Scientist: How does a binder hold an exposed strand that offers backbone hydrogen bonds and greasy side chains, yet is flanked by charges? That is the problem at this site on acylphosphatase from a Clostridiaceae bacterium.

The target is: MVRDFFIIKGYVQGVGFRYFVSYTAKLYDLTGWIKNCDDGSVQMEAQGKKDSLEEFINKIKIGNGFCEIEDIFINEIKPVKNERNFKIIY

The starting nanobody, numbered sequentially along its chain, is: QVQLVESGGGSVQAGGSLRLSCAASGSISSFKAVGWFRQAPGKEREGVAALITSDGIPYYADSVKGRFTVSLDNAKNTVYLQMNSLKPEDTALYYCAAARSVLGRINSPSGYAYWGQGTQVTVSA

Here is the predicted structure of the unmutated complex.
Amino acid sequence: MVRDFFIIKGYVQGVGFRYFVSYTAKLYDLTGWIKNCDDGSVQMEAQGKKDSLEEFINKIKIGNGFCEIEDIFINEIKPVKNERNFKIIY
Amino acid sequence: QVQLVESGGGSVQAGGSLRLSCAASGSISSFKAVGWFRQAPGKEREGVAALITSDGIPYYADSVKGRFTVSLDNAKNTVYLQMNSLKPEDTALYYCAAARSVLGRINSPSGYAYWGQGTQVTVSA
């Protein structure tokens, strides 16, 4: 199990991006969370099998057709135990 | 056109400290990420420490957390790596790297287009 932390910058709020990411994370059996930040960026954590997480990363780089991703910063963090869902945090 | 030049490498005994510097010929604030990588003989180049330049958020490899500190001095156009409590396992050629755009892992060499020539760090038991 691998867990990653993401900082996503660009035109990524108010364009359905968090719902797109949440839906995609569930398709790849990933758990974690995603939120909008006050500076206009989106932050998230995602955890799952290494191959699934790599495919998820490639998918979100493409976007949903309405967002403009400028940068995605990803770093590995310590996995958590017994996480069962992917949540949008407000 | 930006050049990165590392300095501060050398030989130390285990438990010692070194401070690496990376001077940039252009504005380092124009990059989205800057960081340090290392390569030991026969091993792949690995990420050691990096900064997201816009907000100063650092990343550290687990093997160096609590011992190494990355910092950026915009006025001097220089990235630093303070290395404390050095171990023989830290022996490697250390590279400074920078990226104008990041779409991936901040510790992955493939995201960085600008590289220095490296400075050798050798830690003896």
């Amino acid at each position: 199990m691998v867990r990653d932390f993401f900082i996503i910058k660009g035109y990524v709020q108010g364009v359905g991006f968090r719902y797109f990411v949440s839906y995609t994370a569930k398709l790849y059996d990933l758990t974690g969370w995603i939120k909008n930040c006050d500076d206009g960026s989106v932050q998230m954590e995602a955890q799952g099998k290494k191959d699934s997480l790599e495919e998820f990363i490639n998918k979100i780089k493409i976007g949903n057709g309405f967002c403009e991703i400028e940068d995605i910063f990803i770093n590995e963090i310590k996995p958590v135990k017994n996480e069962r869902n992917f949540k949008i945090i407000y | 056109q930006v050049q990165l030049v590392e300095s501060g490498g050398g030989s130390v005994q285990a438990g010692g400290s070194l401070r690496l510097s990376c001077a940039a010929s252009g504005s380092i604030s124009s990059f989205k990420a800057v960081g340090w990588f290392r390569q030991a003989p026969g091993k792949e180049r690995e990420g050691v420490a990096a900064l997201i330049t816009s907000d100063g958020i650092p990343y550290y490899a687990d093997s160096v957390k609590g011992r190494f500190t990355v910092s950026l001095d915009n006025a001097k156009n220089t990235v630093y790596l303070q290395m404390n409590s050095l171990k023989p396992e830290d022996t490697a050629l250390y590279y400074c790297a920078a990226a104008r755009s990041v779409l991936g892992r901040i510790n992955s060499p493939s995201g960085y287009a600008y590289w220095g020539q490296g400075t050798q760090v050798t830690v003896s038991a």

Colleague: Every structure and outcome here is computed, not measured. The binder's CDR3 runs along the target's strand, with residues 102, 104 and 106 pairing backbone to backbone with target Ile72 and Ile74. From CDR2, Ile52 rests on target Phe73, while Ser54 and Asp55 engage target Lys9. Each trial changes the binder and is compared with the template, the best design so far.

Scientist: Would Leu103Asn/Arg105Leu, in CDR3, lose grip on the target?

Colleague: Yes, its predicted grip loosens sharply. Leu103 lay against target Asp71 and Ile72, and Arg105 formed salt bridges with target Asp4 and Glu54. The variant has no reliable pose. Lost packing, lost charge pairing or both could be responsible.

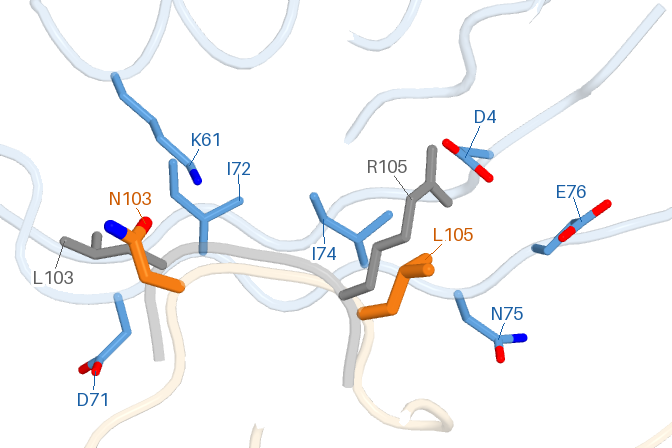
Leu103Asn/Arg105Leu near target Asp4, Ile72 and Ile74, with old side chains gray, new ones orange and target residues blue. These views use one predicted model apiece and draw its polar contacts as dashes; the text counts only contacts that most of the models share.

Scientist: Does Ile52Arg tighten or loosen the modelled complex?

Colleague: It loosens it greatly. Ile52 covered the target's Phe73, and with arginine no trustworthy placement emerges. A long, charged side chain probably suits that greasy spot poorly.

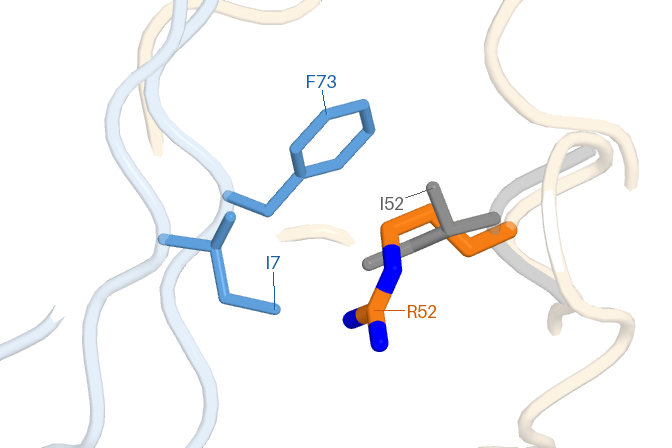
Ile52Arg beside target Ile7 and Phe73.

Scientist: I'm worried Ser101Leu might wreck binding. Should I be?

Colleague: Yes, binding is predicted to worsen badly. This CDR3 serine only grazed target Glu70 and Asp71, so lost contacts hardly explain why the pose turns uncertain. Perhaps a purely greasy group is unwelcome beside those acids.

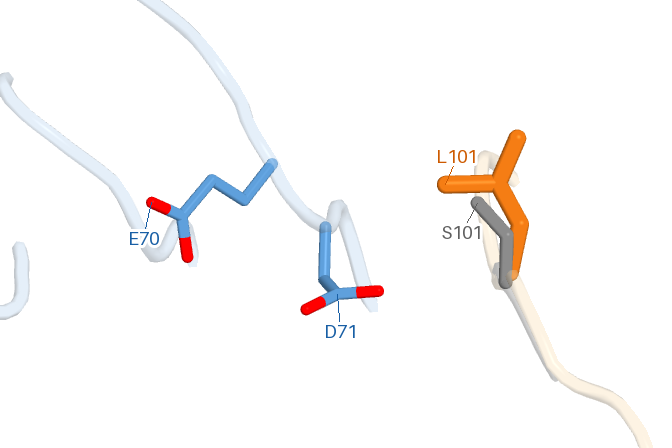
Ser101Leu near target Glu70 and Asp71.

Scientist: Suppose Gly104Asn were introduced. What would happen?

Colleague: Binding would probably weaken. Gly104 pairs with the backbone of target Ile72 and Ile74, and the variant cannot be placed with confidence. That pairing may need glycine's flexibility or small size.

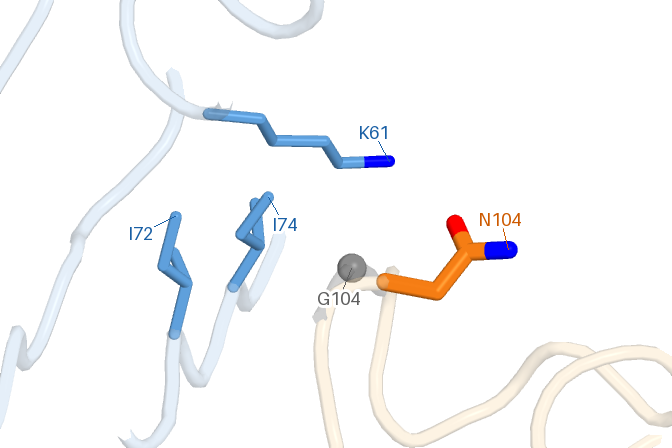
Gly104Asn beside target Lys61, Ile72 and Ile74.

Scientist: What's the effect of Asp55Lys/Ser101His?

Colleague: Negative, by prediction. Lys55 gives up the salt bridge to target Lys9, instead pairing with target Asp39, hydrogen bonding to Ser41 and touching Ile7. His101 stays as peripheral as the serine. The new contacts may not repay the lost bridge, though histidine could share the blame.

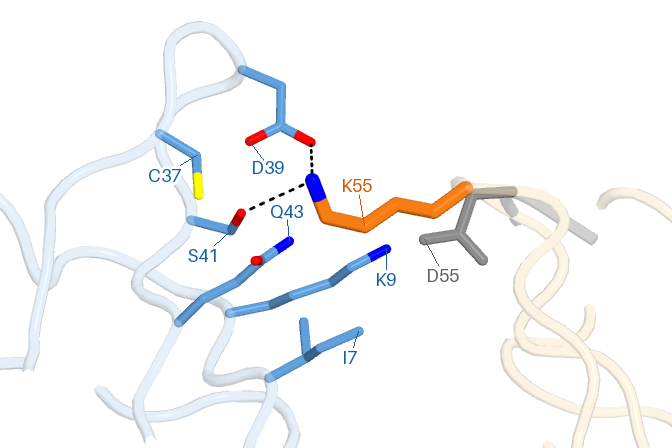
Asp55Lys among target Ile7, Lys9, Asp39 and Ser41.

Scientist: Would Gly104Ser/Arg105Ser lose its grip?

Colleague: Yes, the computed grip is far looser, with no dependable pose. The pair puts a side chain on the strand-pairing glycine and removes arginine's reach to target Asp4, Glu54 and Ile74. Either could hurt.

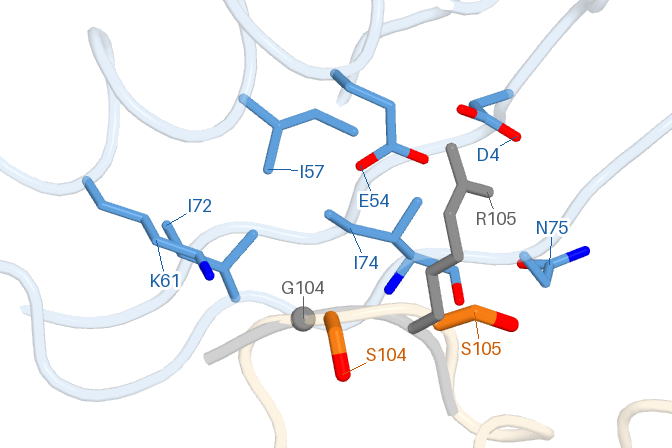
Gly104Ser/Arg105Ser laid onto the template's pose, near target Asp4, Glu54, Ile72 and Ile74.

Scientist: Is the modelled complex tighter or looser with Ile52Met/Tyr59Asn?

Colleague: Much looser. These CDR2 residues rested on target Phe73 and Asn75 respectively, and now the binder's position is unresolved. Methionine is floppier and asparagine smaller, so both contacts may suffer.

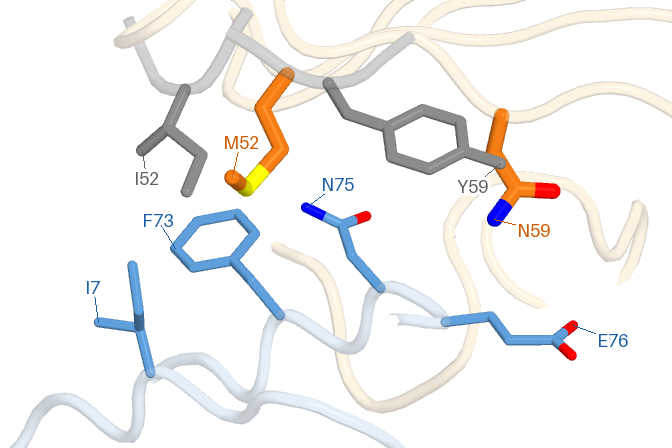
Ile52Met/Tyr59Asn near target Phe73 and Asn75.

Scientist: Should I worry that Val102Phe might wreck binding?

Colleague: No, it is predicted to enhance it, and this becomes the template. Like valine, Phe102 makes backbone hydrogen bonds to target Asp71 and Ile72 and lies against Phe73. With the same partners, the gain plausibly comes from a broader, aromatic surface against the target's ring.

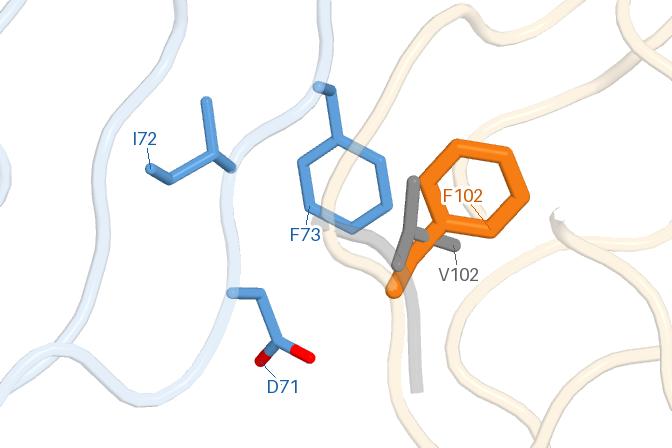
Val102Phe beside target Asp71, Ile72 and Phe73.

Scientist: Suppose we add Lys32Ser/Ser101Lys. What then?

Colleague: Binding would likely improve, so both are carried forward. In CDR1, Ser32 replaces lysine's packing and salt bridge to target Asp71 with a hydrogen bond. Lys101 now leans on target Glu70, and binder Ile106 gains contact with Phe73. A positive charge thus stays near the acids, perhaps better placed, though neither change can be credited alone.

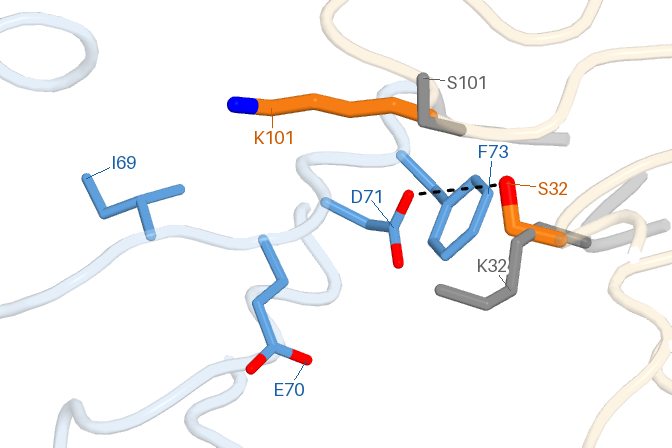
Lys32Ser/Ser101Lys near target Glu70, Asp71 and Phe73.

Scientist: What's the effect of Ser32Phe/Asp55Leu?

Colleague: Negative, and strongly so in the prediction, which finds no convincing pose. The hydrogen bond to target Asp71 and the salt bridge to Lys9 both lose their binder partners. Asp55 sat close to the like-charged target Asp39, but any relief there seems outweighed.

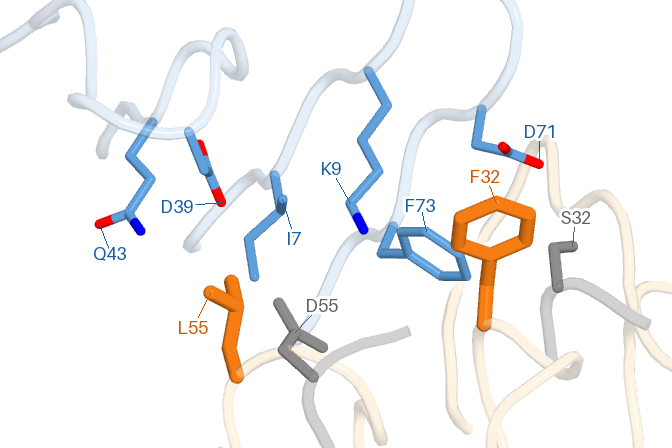
Ser32Phe/Asp55Leu near target Lys9, Asp39, Asp71 and Phe73.

Scientist: Would Ile52Leu/Phe102Leu lose grip?

Colleague: Yes, its predicted grip loosens. Both leucines still touch target Phe73, the backbone bonds persist, and binder Ser32 now reaches that ring too. The contacts don't explain the drop, though leucine may fit less snugly at either position.

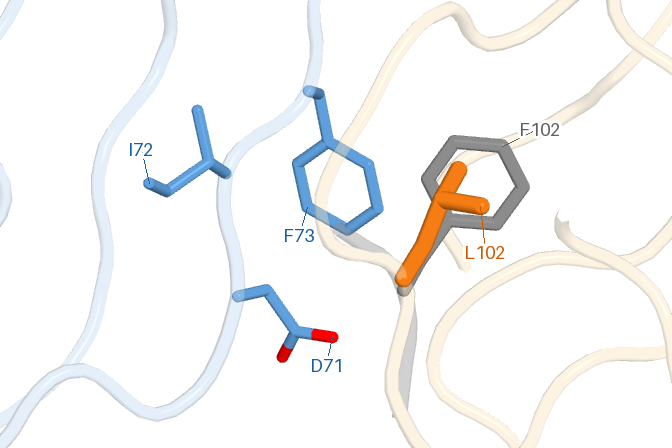
Phe102Leu beside target Asp71, Ile72 and Phe73.

Scientist: In the model, does Gly56Arg/Arg105Tyr tighten or loosen the complex?

Colleague: It tightens it, giving a new template. Tyr105 gives up the salt bridges but hydrogen bonds to target Asp4 and packs against Asp4, Ile57 and Ile74. Binder Ser32 also picks up Phe73. A ring with a polar tip seems suited to this mixed patch. Position 56, in CDR2, has no lasting contact before or after, though an indirect contribution is possible.

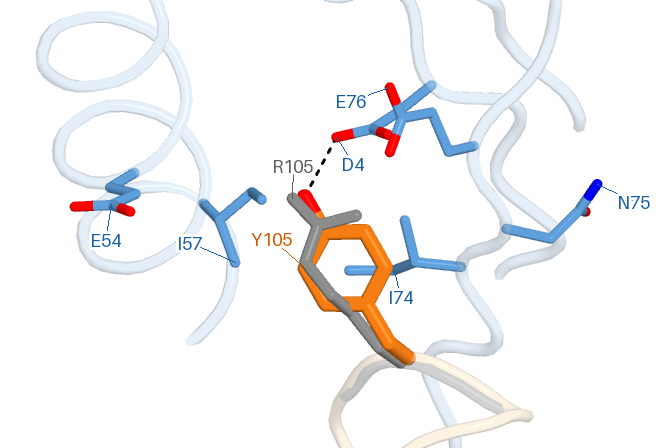
Arg105Tyr among target Asp4, Glu54, Ile57 and Ile74.

Scientist: I'm worried about Phe102Arg/Leu103Tyr. Should I be?

Colleague: Yes, predicted binding is far worse. Arg102 keeps the same partners, and Tyr103 extends leucine's reach to target Lys61 and the backbone of Ile69 and Glu70. However, binder Lys101 loses Glu70. A charge in place of the ring against target Phe73 may cost more than the additions return.

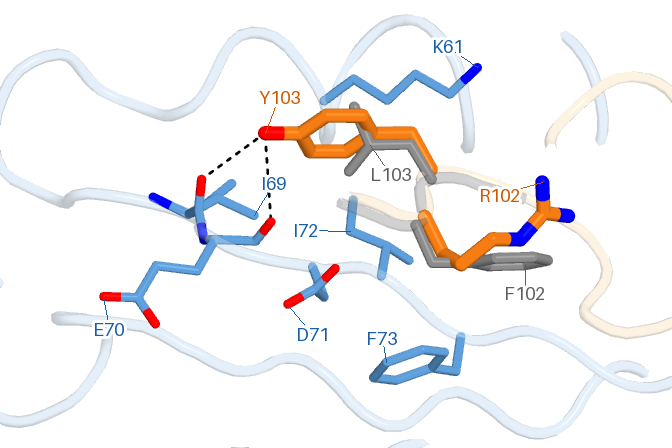
Phe102Arg/Leu103Tyr near target Lys61, Ile69, Glu70 and Phe73.

Scientist: What would happen if Ser32Gly/Tyr105Met were introduced?

Colleague: Binding would probably weaken a great deal. Gly32 loses the hydrogen bond to target Asp71 and only skims Phe73. Met105 keeps target Ile74 but trades Asp4 and Ile57 for Asn75 and Glu76. Both positions lose a hydroxyl, which may be what matters.

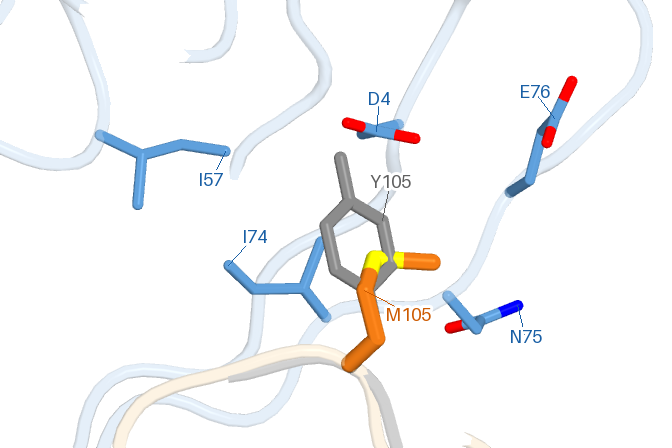
Tyr105Met near target Asp4, Ile57, Ile74, Asn75 and Glu76.

Scientist: And the effect of Ile106Val?

Colleague: Neutral, as computed, so the template stays. Valine keeps the backbone pairing with target Ile74 and the contact with Phe73. Isoleucine's extra carbon appears dispensable.

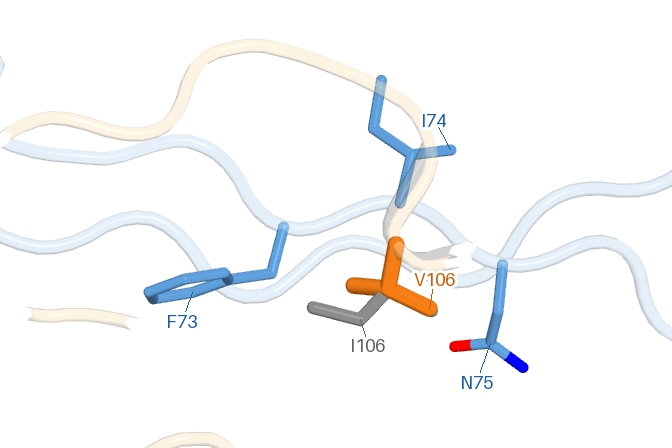
Ile106Val beside target Phe73, Ile74 and Asn75.

Scientist: If Phe102Leu/Tyr105Arg were made, would it lose grip?

Colleague: Yes, the modelled grip loosens. Leu102 retains phenylalanine's partners. Arg105 regains salt bridges to target Asp4 and Glu54 but loses Ile57. Charge pairs on an exposed surface compete with water, and apparently don't make up for losing both rings.

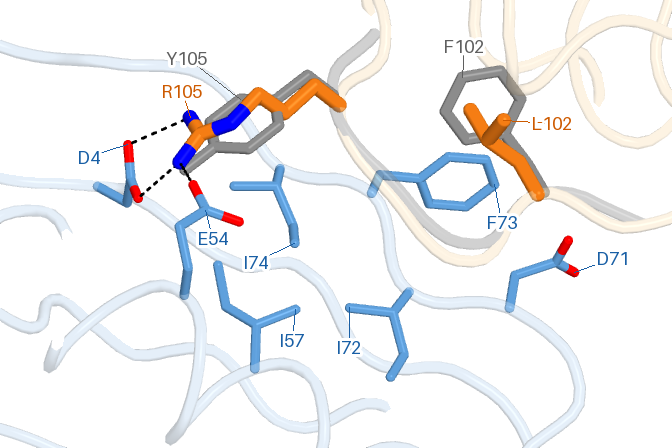
Phe102Leu/Tyr105Arg near target Asp4, Glu54, Ile57 and Phe73.

Scientist: Does Leu103Arg/Tyr105Arg tighten or loosen the predicted complex?

Colleague: It loosens it. Arg103 leaves target Asp71 and Ile72 to touch Ile69 and hydrogen bond to its backbone, while Arg105 again swaps tyrosine's wider packing for salt bridges. That fits a preference for nonpolar cover here, without separating the two changes.

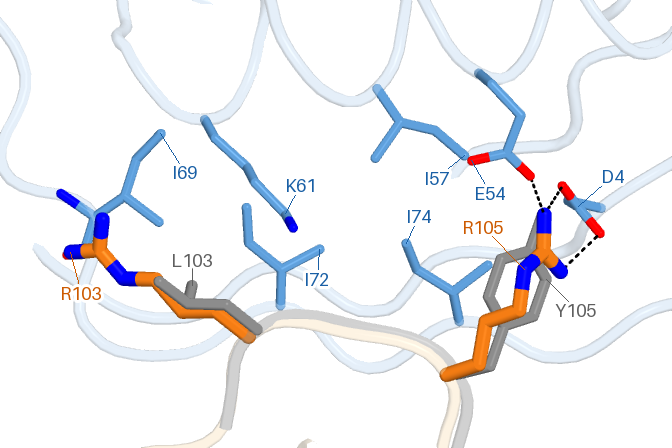
Leu103Arg/Tyr105Arg near target Asp4, Glu54, Ile69 and Ile72.

Scientist: Should I fear for binding with Ile57Arg/Tyr59Glu in the binder's CDR2?

Colleague: Yes, it is expected to worsen. Arg57 settles against target Phe5 and Ile7, where isoleucine merely brushed Ile7, but Glu59 nearly loses the contact tyrosine had with Asn75. The missing ring may outweigh the new packing.

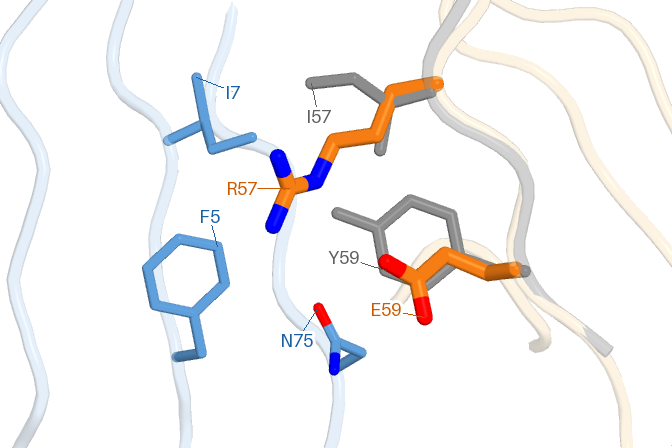
Ile57Arg/Tyr59Glu near target Phe5, Ile7 and Asn75.

Scientist: Suppose Ala113Asp were introduced. What would happen to binding?

Colleague: Probably little change at all, and it isn't kept. Neither side chain at this CDR3 position holds any sustained contact with the target.

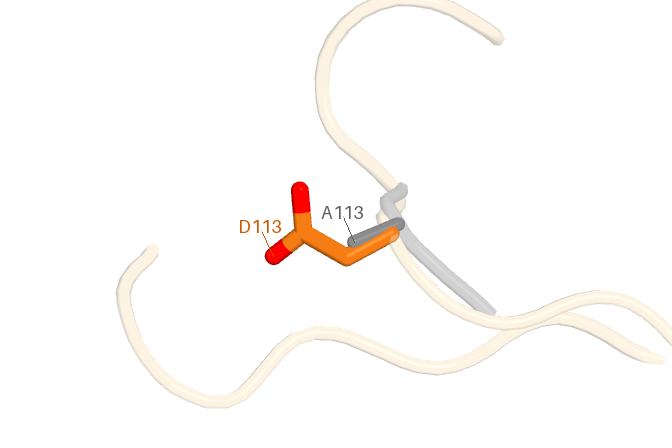
Ala113Asp, with no target residue close enough to be drawn.

Scientist: Which design comes out best overall?

Colleague: The one carrying Lys32Ser/Gly56Arg/Ser101Lys/Val102Phe/Arg105Tyr. It is predicted to bind far better than the start, with a confidently modelled interface.

Its sequence is: QVQLVESGGGSVQAGGSLRLSCAASGSISSFSAVGWFRQAPGKEREGVAALITSDRIPYYADSVKGRFTVSLDNAKNTVYLQMNSLKPEDTALYYCAAARKFLGYINSPSGYAYWGQGTQVTVSA

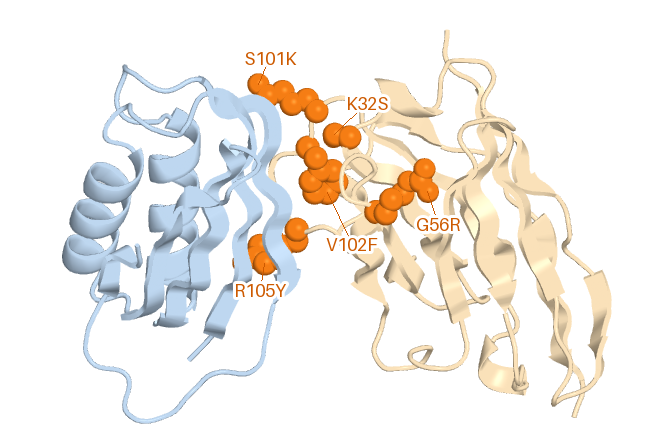
The whole final complex, with the target pale blue, the binder pale orange and side chains that differ from the start as orange spheres.

Scientist: So what does this target want from a binder?

Colleague: The predictions favor a CDR3 paired with the backbone of target Ile72 and Ile74, keeping glycine at binder position 104. They favor nonpolar cover for target Phe73, from phenylalanine at 102, isoleucine at 52, and isoleucine or valine at 106. Around that core they lean toward binder Leu103 on target Ile72, Tyr105 spanning Asp4 and Ile57, and Tyr59 on Asn75. At the charged rim, they favor binder Ser32 with Lys101 beside target Asp71 and Glu70, and Asp55 facing Lys9. Many of these preferences rest on paired changes, so they are less certain individually.

They disfavor arginine against target Phe73, leucine at binder position 101, a side chain at 104, and trading away ring packing just to gain charged contacts.